A minibinder against the C-terminal domain of an alpha-L-fucosidase-like protein

The target is the alpha-L-fucosidase C-terminal domain-containing protein of Pricia antarctica, and the chain used here may be a single domain of it. Its site spans beta strands and adjoining loops, where aromatic and aliphatic side chains lie among charged ones.

Target sequence: MKFHFKQGESVRYTKKKDSPSIYAVSLERPKGTMVLDHIQPTEDSQIFMLGYDQPLSYQFTEKKGLVIDITEEVLNTVGESYAYAFKIKGYERN

Starting binder: SIIEEVAEVVKAAKEGEVDEETIEEIAEEAEEVIESTDDDDEATIKLFALLENLKYLLEKLKG

Here is the predicted structure of the unmutated complex.
């Protein structure tokens, strides 16, 4: 079984067993930023949105959590969807 | 494909154009596909995301 957990009403996490990557799924279309408060990136982390082939900018602070920047270019590239997924390559569970 | 089927049901559910029985049937089908693999390829993650959206919508319909 894959590992699953939730953040509030609109965010779900899943991962493959023993993987250094975790996925975060937004049930709502993100607007400018995506905030993840259950994980933190490692020093060499890369974050991708499925449908966009370059890593996204992000910041992490203990106060705000992991804040991923989502530009209009990224949103236009992935398009309209009923599910939005992010891959975090390199994370630690808070 | 199961991904396209689930996506259509999610769209219909948001528009109120599908009953709970249909939602439950496609959700069970999608869950079986997801549980049949431990892979995290893009298709499996998309299906997971759609299924979670569908479960959320089903919860709303049941009250």
């Amino acid at each position: 079984m894959k590992f699953h957990f939730k953040q509030g009403e609109s965010v779900r996490y899943t991962k493959k067993k023993d993987s250094p990557s975790i996925y975060a799924v937004s049930l709502e279309r993100p607007k400018g930023t995506m905030v993840l408060d259950h994980i933190q990136p490692t020093e060499d982390s890369q974050i991708f949105m499925l449908g966009y082939d370059q890593p996204l900018s992000y910041q992490f602070t203990e106060k705000k959590g992991l804040v991923i920047d989502i530009t209009e270019e990224v949103l236009n590239t992935v398009g309209e969807s009923y599910a939005y997924a992010f891959k975090i390559k390199g994370y630690e569970r808070n | 494909s199961i991904i396209e089927e689930v996506a259509e049901v999610v769209k219909a559910a948001k528009e109120g154009e599908v009953d709970e029985e249909t939602i439950e049937e496609i959700a069970e089908e999608a869950e079986e596909v997801i549980e049949s693999t431990d892979d995290d390829d893009e298709a499996t993650i998309k299906l997971f995301a759609l299924l979670e959206n569908l479960k959320y919508l089903l919860e709303k319909l049941k009250g």

The binder has 63 residues in three helices. Helix 3 lies across the target's strands, helix 1 meets target Tyr82, and the loop before helix 3 reaches target Lys16 and Tyr23. All structures and binding outcomes here are computational estimates, and none has been measured. Each mutant is made from the best design so far, called the parent sequence.

The first mutant is Lys14Ala + Ala49Asp + Leu50Ser. Binder Lys14, in helix 1, rests on target Tyr82; in helix 3, Ala49 meets target Val25 and Ala83, and Leu50 meets target Tyr82 and Ala83. Carrying these edits, the binder is greatly impaired in predicted binding, and no reliable pose emerges. Putting polar groups on a nonpolar patch is a plausible cause, though the edits cannot be separated.

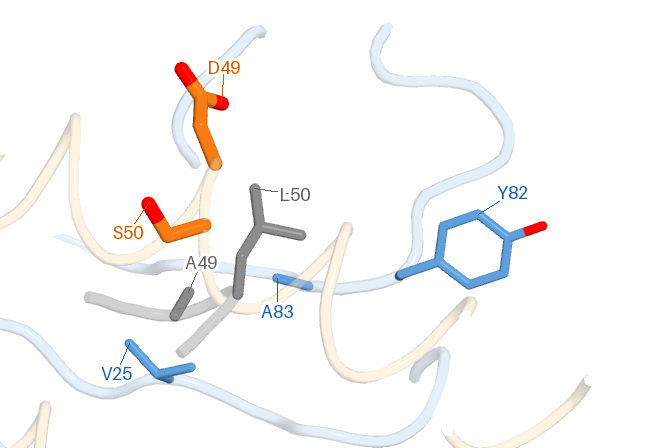
Ala49Asp and Leu50Ser are overlaid on the parent's pose, with old side chains gray, new ones orange, and target Val25, Tyr82 and Ala83 blue. Only one of the repeated predictions is pictured each time, with dashes for its possible hydrogen bonds; a bond that most other predictions lack is treated as absent in the text.

Val10Ala + Ala49Val shortens a helix 1 contact with target Tyr82 and enlarges the residue facing target Val25 and Ala83. With the parent sequence as baseline, the pair lowers predicted affinity. Ala10 loses its contact, Val49 meets target Arg12 and Val25, and binder Phe48 and Glu52 lose some packing. The branched valine may be displacing its neighbours.

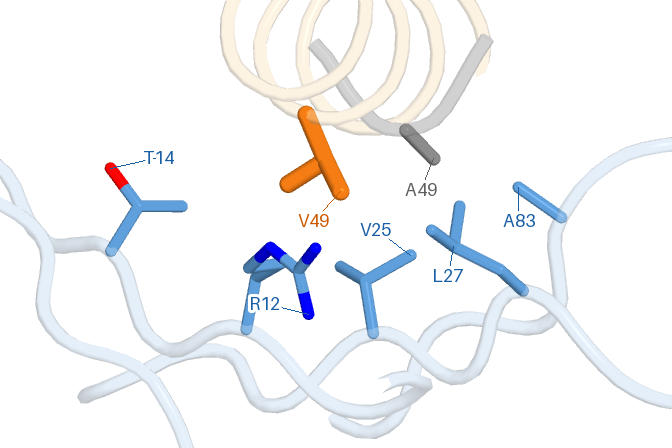
Ala49Val is shown with target Arg12, Val25 and Ala83.

Glu35Met + Glu52Pro replaces a helix 2 residue grazing target Met1 and the helix 3 glutamate that pairs with target Arg12. The computed result is a large regression, with no dependable pose. Proline probably distorts the helix as well as removing the salt bridge.

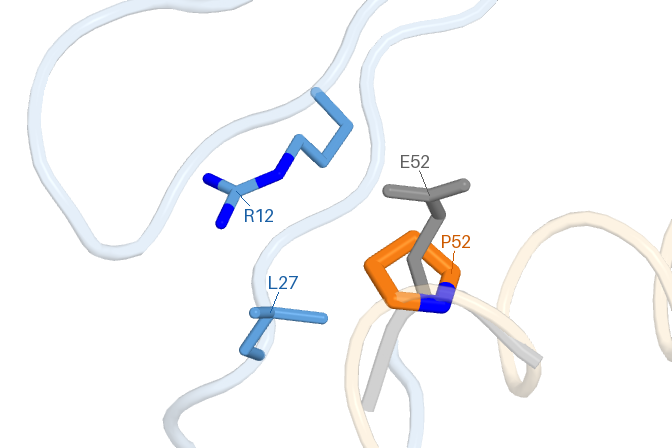
Glu52Pro is overlaid on the parent's pose beside target Arg12 and Leu27.

Val18Ala + Ile45Val trims a loop residue with no steady target contact and a helix 3 residue lying on target Tyr23 and Leu50. The prediction is an improvement, and both edits enter the parent sequence. Val45 keeps those partners and, along with binder Thr44, reaches target Met1, although binder Asp40 loses a hydrogen bond to target Tyr23. The smaller valine may seat the helix better, but the loop edit could also contribute.

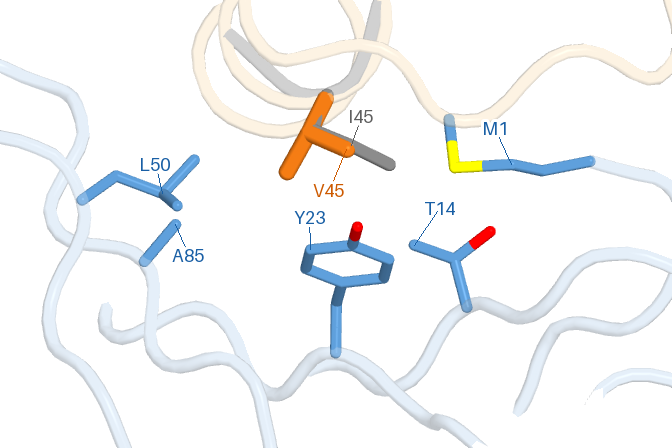
Ile45Val is shown with target Met1, Tyr23 and Leu50.

In Ala7Glu + Glu35Asp + Glu42Pro, the original residues respectively brush target Tyr82, make a backbone hydrogen bond with target Lys2, and lean on target Leu50. So edited, the binder is severely impaired in modelled binding. All three new residues make only marginal contact, and the binder loop loses its hold on target Met1. These scattered changes single out no one cause.

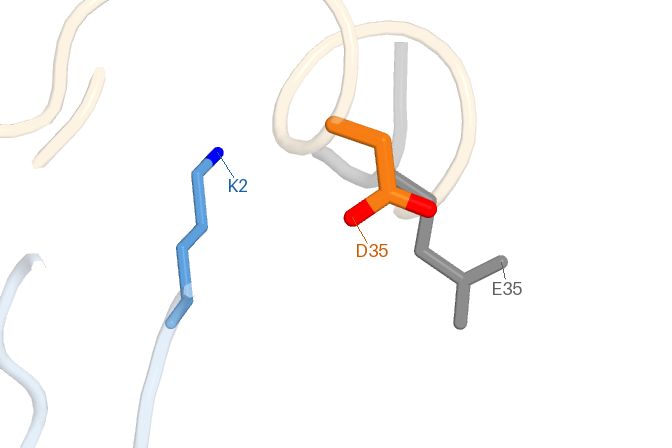
Glu35Asp is shown with target Lys2.

Thr44Ile + Asn53Ala alters helix 3, where Thr44 touches target Met1 and Asn53 lies against target Leu27 while hydrogen bonding to the backbone of target Tyr82. Relative to the parent sequence, expected affinity falls. Both replacements only skim their partners and the hydrogen bond disappears, so either edit could be responsible.

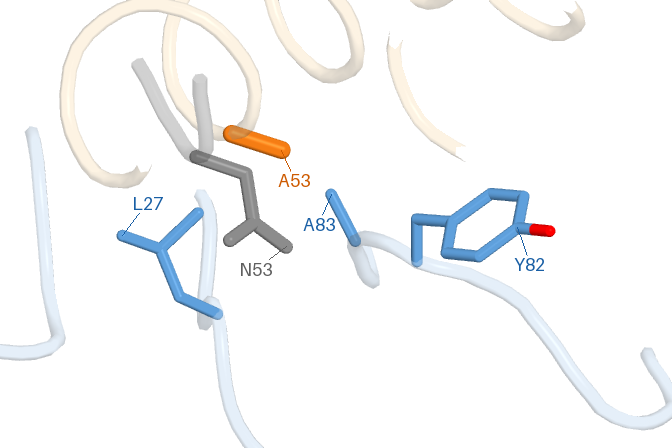
Asn53Ala is shown with target Leu27, Tyr82 and Ala83.

Val10Ile + Lys14Met + Phe48Met changes helix 1 residues that flank target Tyr82, along with the helix 3 ring that spans target Met1, His4, Arg12, Thr14 and Val25. The mutant is predicted to be a steep regression. It cannot be placed reliably on the target, so its contacts offer no explanation.

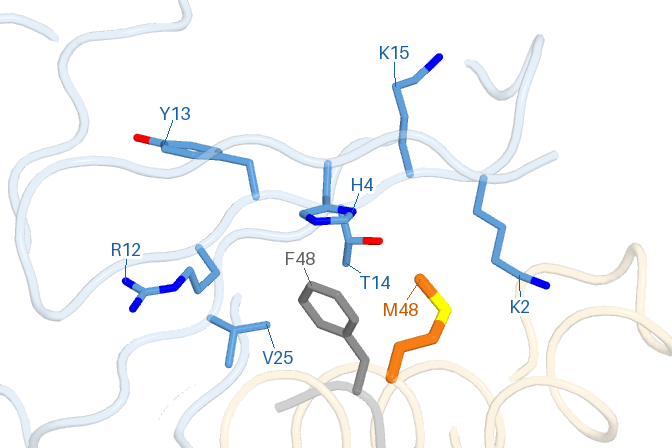
Phe48Met is shown with target His4, Arg12, Thr14 and Val25.

Val10Ile + Phe48Met + Gly63Gln repeats two of those edits, keeps Lys14, and changes the binder's last residue, which has no steady target contact. The computed outcome is an improvement, and all three edits are carried forward. The pose shifts: Met48 settles on target Tyr23, Ile10 and binder Ala7 touch target Tyr82, and binder Thr37 leaves target Met1 to hydrogen bond with target Lys16. The contrast with the previous mutant suggests that Lys14 matters, although a benefit from Gln63 cannot be excluded.

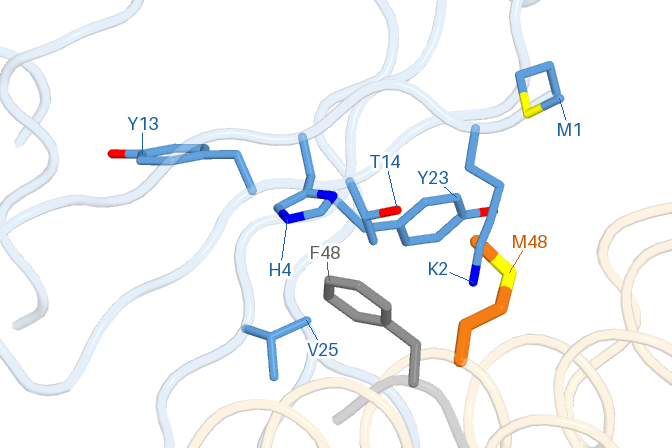
Phe48Met is shown with target Met1, Thr14, Tyr23 and Val25.

Met48Tyr + Tyr56Met exchanges the helix 3 side chains resting on target Tyr23 and Leu27, respectively. With this pair, the binder is greatly impaired in predicted binding. Met56 keeps its partner, but Tyr48 moves to the patch around target His4 and Arg12, and the binder loop loses bonds to target Lys16. A ring at position 48 may pull the binder out of its shifted pose.

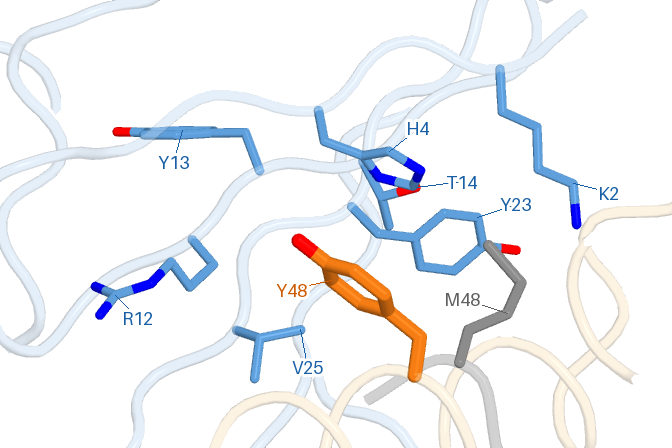
Met48Tyr is shown with target His4, Arg12, Tyr23 and Val25.

Asp40Phe replaces a loop aspartate that forms a salt bridge with target Lys16 and a hydrogen bond with target Tyr23. Against the parent sequence, it sharply lowers modelled affinity. The ring touches target Met1, Thr14, Lys15, Lys16 and Tyr23, yet cannot make either polar bond, and binder Thr37 loses its own bonds to that lysine. Broader packing apparently fails to repay the disruption of this polar network.

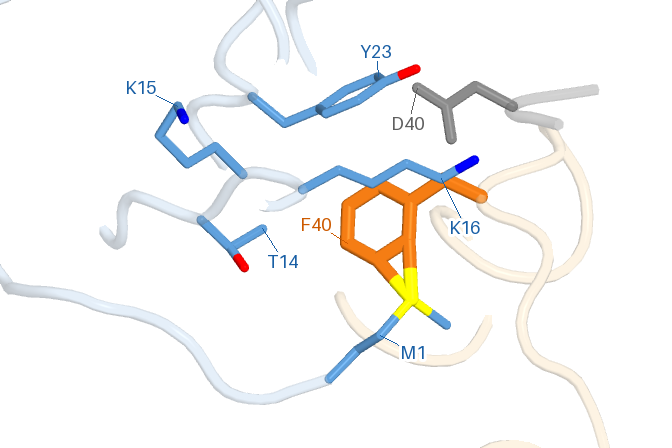
Asp40Phe is shown with target Lys15, Lys16 and Tyr23.

Glu42Ile + Glu52Arg replaces the helix 3 glutamate on target Leu50 and the one engaging target Arg12 and Val25. The prediction is a large regression, without a trustworthy pose. Repulsion between the new arginine and target Arg12 is a likely contributor.

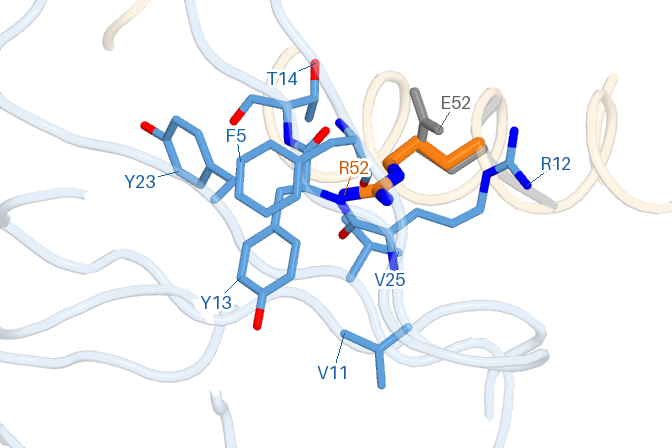
Glu52Arg is overlaid on the parent's pose near target Arg12, Thr14 and Val25.

Asp40Asn + Glu52Gln + Lys55Leu turns the acids paired with target Lys16 and Arg12 into amides, and replaces a helix 3 lysine grazing target His4 and Arg12. Overall, the change is roughly neutral for predicted binding. The salt bridges go, and Asn40 and Leu55 make little or no contact, but Gln52 still lies on target Arg12 and Val25. Size and polarity may therefore matter more than charge at positions 40 and 52.

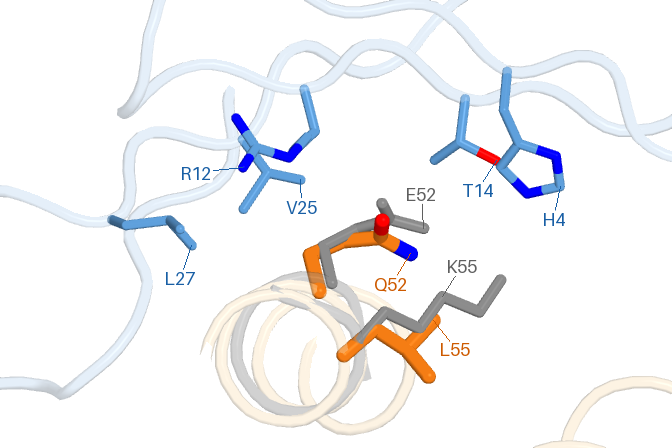
Glu52Gln and Lys55Leu are shown with target His4, Arg12 and Val25.

Lys14Ile + Ala49Gln + Glu52Asp alters residues facing target Tyr82, Val25 and Arg12, respectively. Bearing these edits, the binder is heavily impaired in computed binding and has no well-defined pose. Glutamine may crowd the target's strands and aspartate may fall short of the arginine, while the loss of Lys14 could add to the cost.

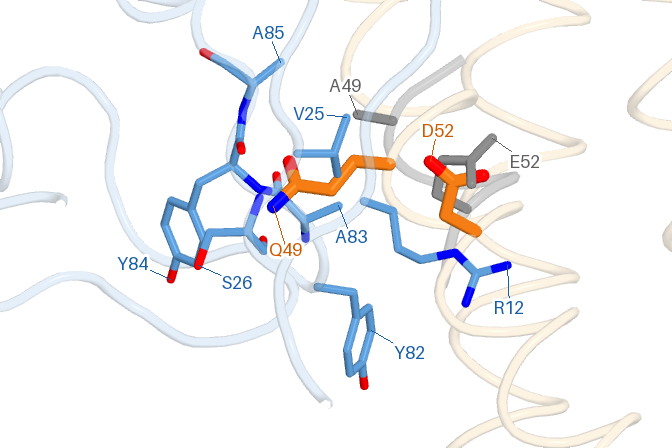
Glu52Asp and Ala49Gln are overlaid on the parent's pose near target Arg12, Val25 and Ala83.

Asp40Ala + Asn53His changes the loop's link to target Lys16 and Tyr23 and the helix 3 link to target Leu27 and Tyr82. Expected affinity drops far below that of the parent sequence. His53 preserves the hydrogen bond to the target backbone, whereas Ala40 offers only packing and binder Thr37 again loses its bonds to target Lys16. The loop edit seems the likelier cause.

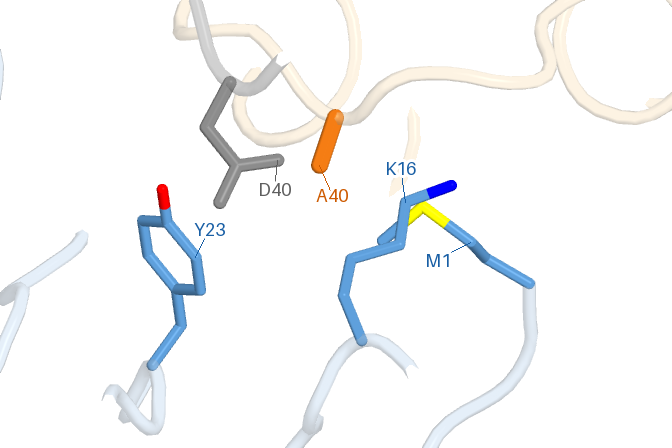
Asp40Ala is shown with target Met1, Lys16 and Tyr23.

Glu42Pro, now alone, replaces the residue near the start of helix 3 that leans on target Leu50. It is a predicted improvement and joins the parent sequence. Proline itself scarcely reaches the target, but the preceding loop rearranges: binder Asp39 meets target Lys16 and hydrogen bonds to target Ser19 and Tyr23, as binder Asp40 gives up its polar bonds. Proline suits the first turn of a helix and may steady this arrangement. Its earlier poor showing probably reflects the accompanying edits or the different parent.

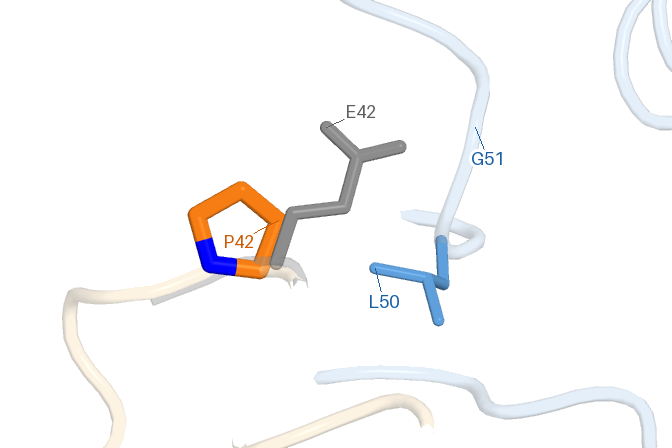
Glu42Pro is shown with target Leu50 and Gly51.

Lys14Glu + Pro42Glu + Glu52Tyr reverses the charge beside target Tyr82, removes that proline, and replaces the glutamate lying across target Arg12, Thr14 and Val25. The modelled result is a major setback. Tyr52 packs widely and hydrogen bonds to target Ser10 and Arg12, but binder Lys11 leaves target Tyr82 and binder Asp39 loses its bond to target Ser19. Local gains seem outweighed by losses elsewhere.

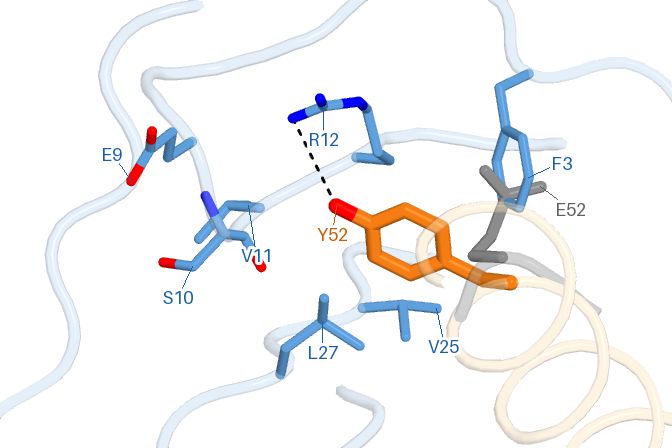
Glu52Tyr is shown with target Phe3, Ser10, Arg12 and Val25.

Asn53Arg + Tyr56His changes helix 3 residues that share target Leu27 and also reach target Tyr82 and Glu9, respectively. Carrying both, the binder is essentially unchanged in predicted binding, and the parent sequence stands. Arg53 hydrogen bonds to the backbone of target Leu27 and Tyr82, and His56 to target Arg12. Reduced helix 1 packing on target Tyr82 may offset these bonds.

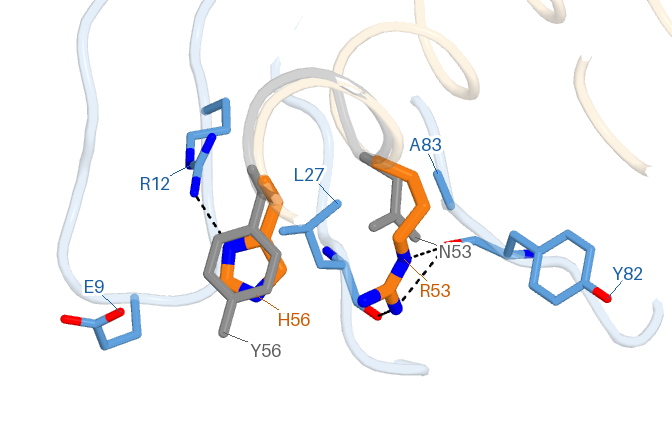
Tyr56His and Asn53Arg are shown with target Arg12, Leu27 and Tyr82.

Ile10Leu + Ala49Phe reshapes a contact with target Tyr82 and puts a ring where a methyl group meets target Val25. From the parent baseline, computed affinity falls steeply, and no convincing pose remains. Crowding at position 49 would fit the other substitutions there, though none is tested alone.

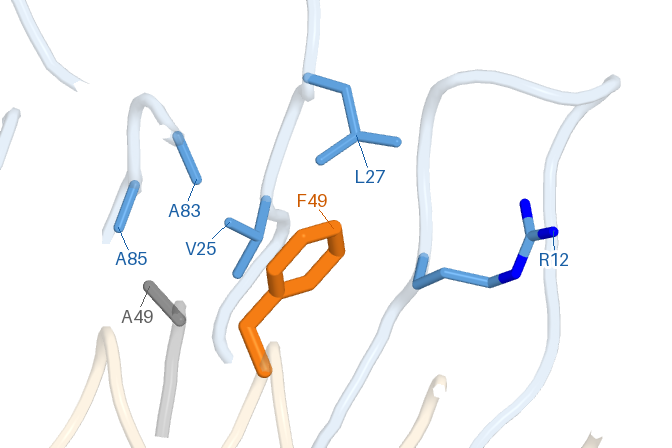
Ala49Phe is shown with target Val25, Leu27, Ala83 and Ala85.

Asn53Ala, by itself, removes the amide that touches target Leu27 and bonds to the backbone of target Tyr82. The prediction shows little change from the parent sequence, which is retained. Alanine only grazes the site, and some packing on target Tyr82 is lost. The hydrogen bond thus seems dispensable here, hinting that the setback with Thr44Ile + Asn53Ala arises from the isoleucine or from that earlier pose.

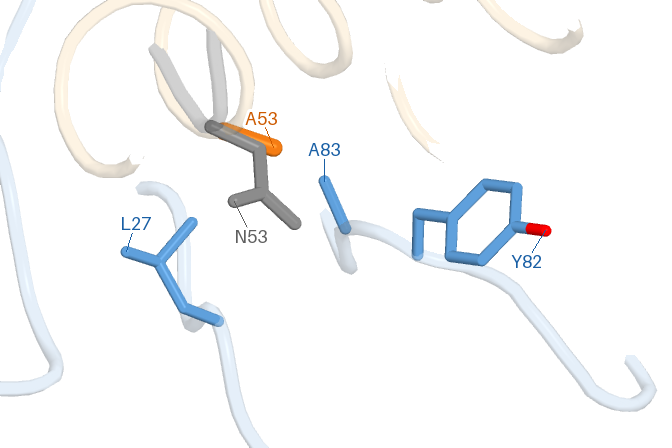
Asn53Ala is shown beside target Leu27, Tyr82 and Ala83.

The best design overall carries Val10Ile + Val18Ala + Glu42Pro + Ile45Val + Phe48Met + Gly63Gln. It is predicted to bind far better than the starting binder, through a confidently modelled interface.

Final binder: SIIEEVAEVIKAAKEGEADEETIEEIAEEAEEVIESTDDDDPATVKLMALLENLKYLLEKLKQ

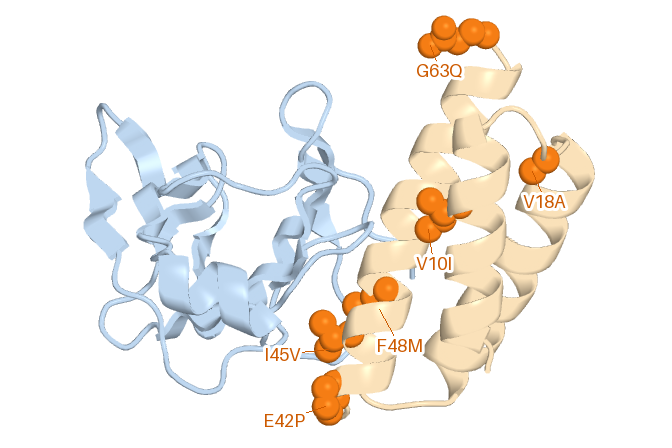
The final complex is shown with the target pale blue, the binder pale orange, and side chains that differ from the start as orange spheres.

The predictions favor a binder whose helix 3 lies close against the target's strands with modest nonpolar side chains: valine at 45 and methionine at 48 on target Tyr23, and alanine at 49 on target Val25. Binder position 52 suits glutamate, or the similarly shaped glutamine, against target Arg12, while position 53 is more permissive. Helix 1 covers target Tyr82 with Ala7, Ile10, Lys11 and Lys14, and that last lysine appears worth keeping, although it is only ever changed alongside other edits. The binder loop is best left small and polar where it faces target Lys16, Ser19 and Tyr23, with proline following at 42.

The predictions disfavor anything larger than alanine at binder position 49, nonpolar residues at 40, and proline, positive charge, a shorter acid or an aromatic ring at 52, though most of this evidence comes from combined edits. On this target, a side chain that touches more surface is not expected to help if it unseats the rest of the binder.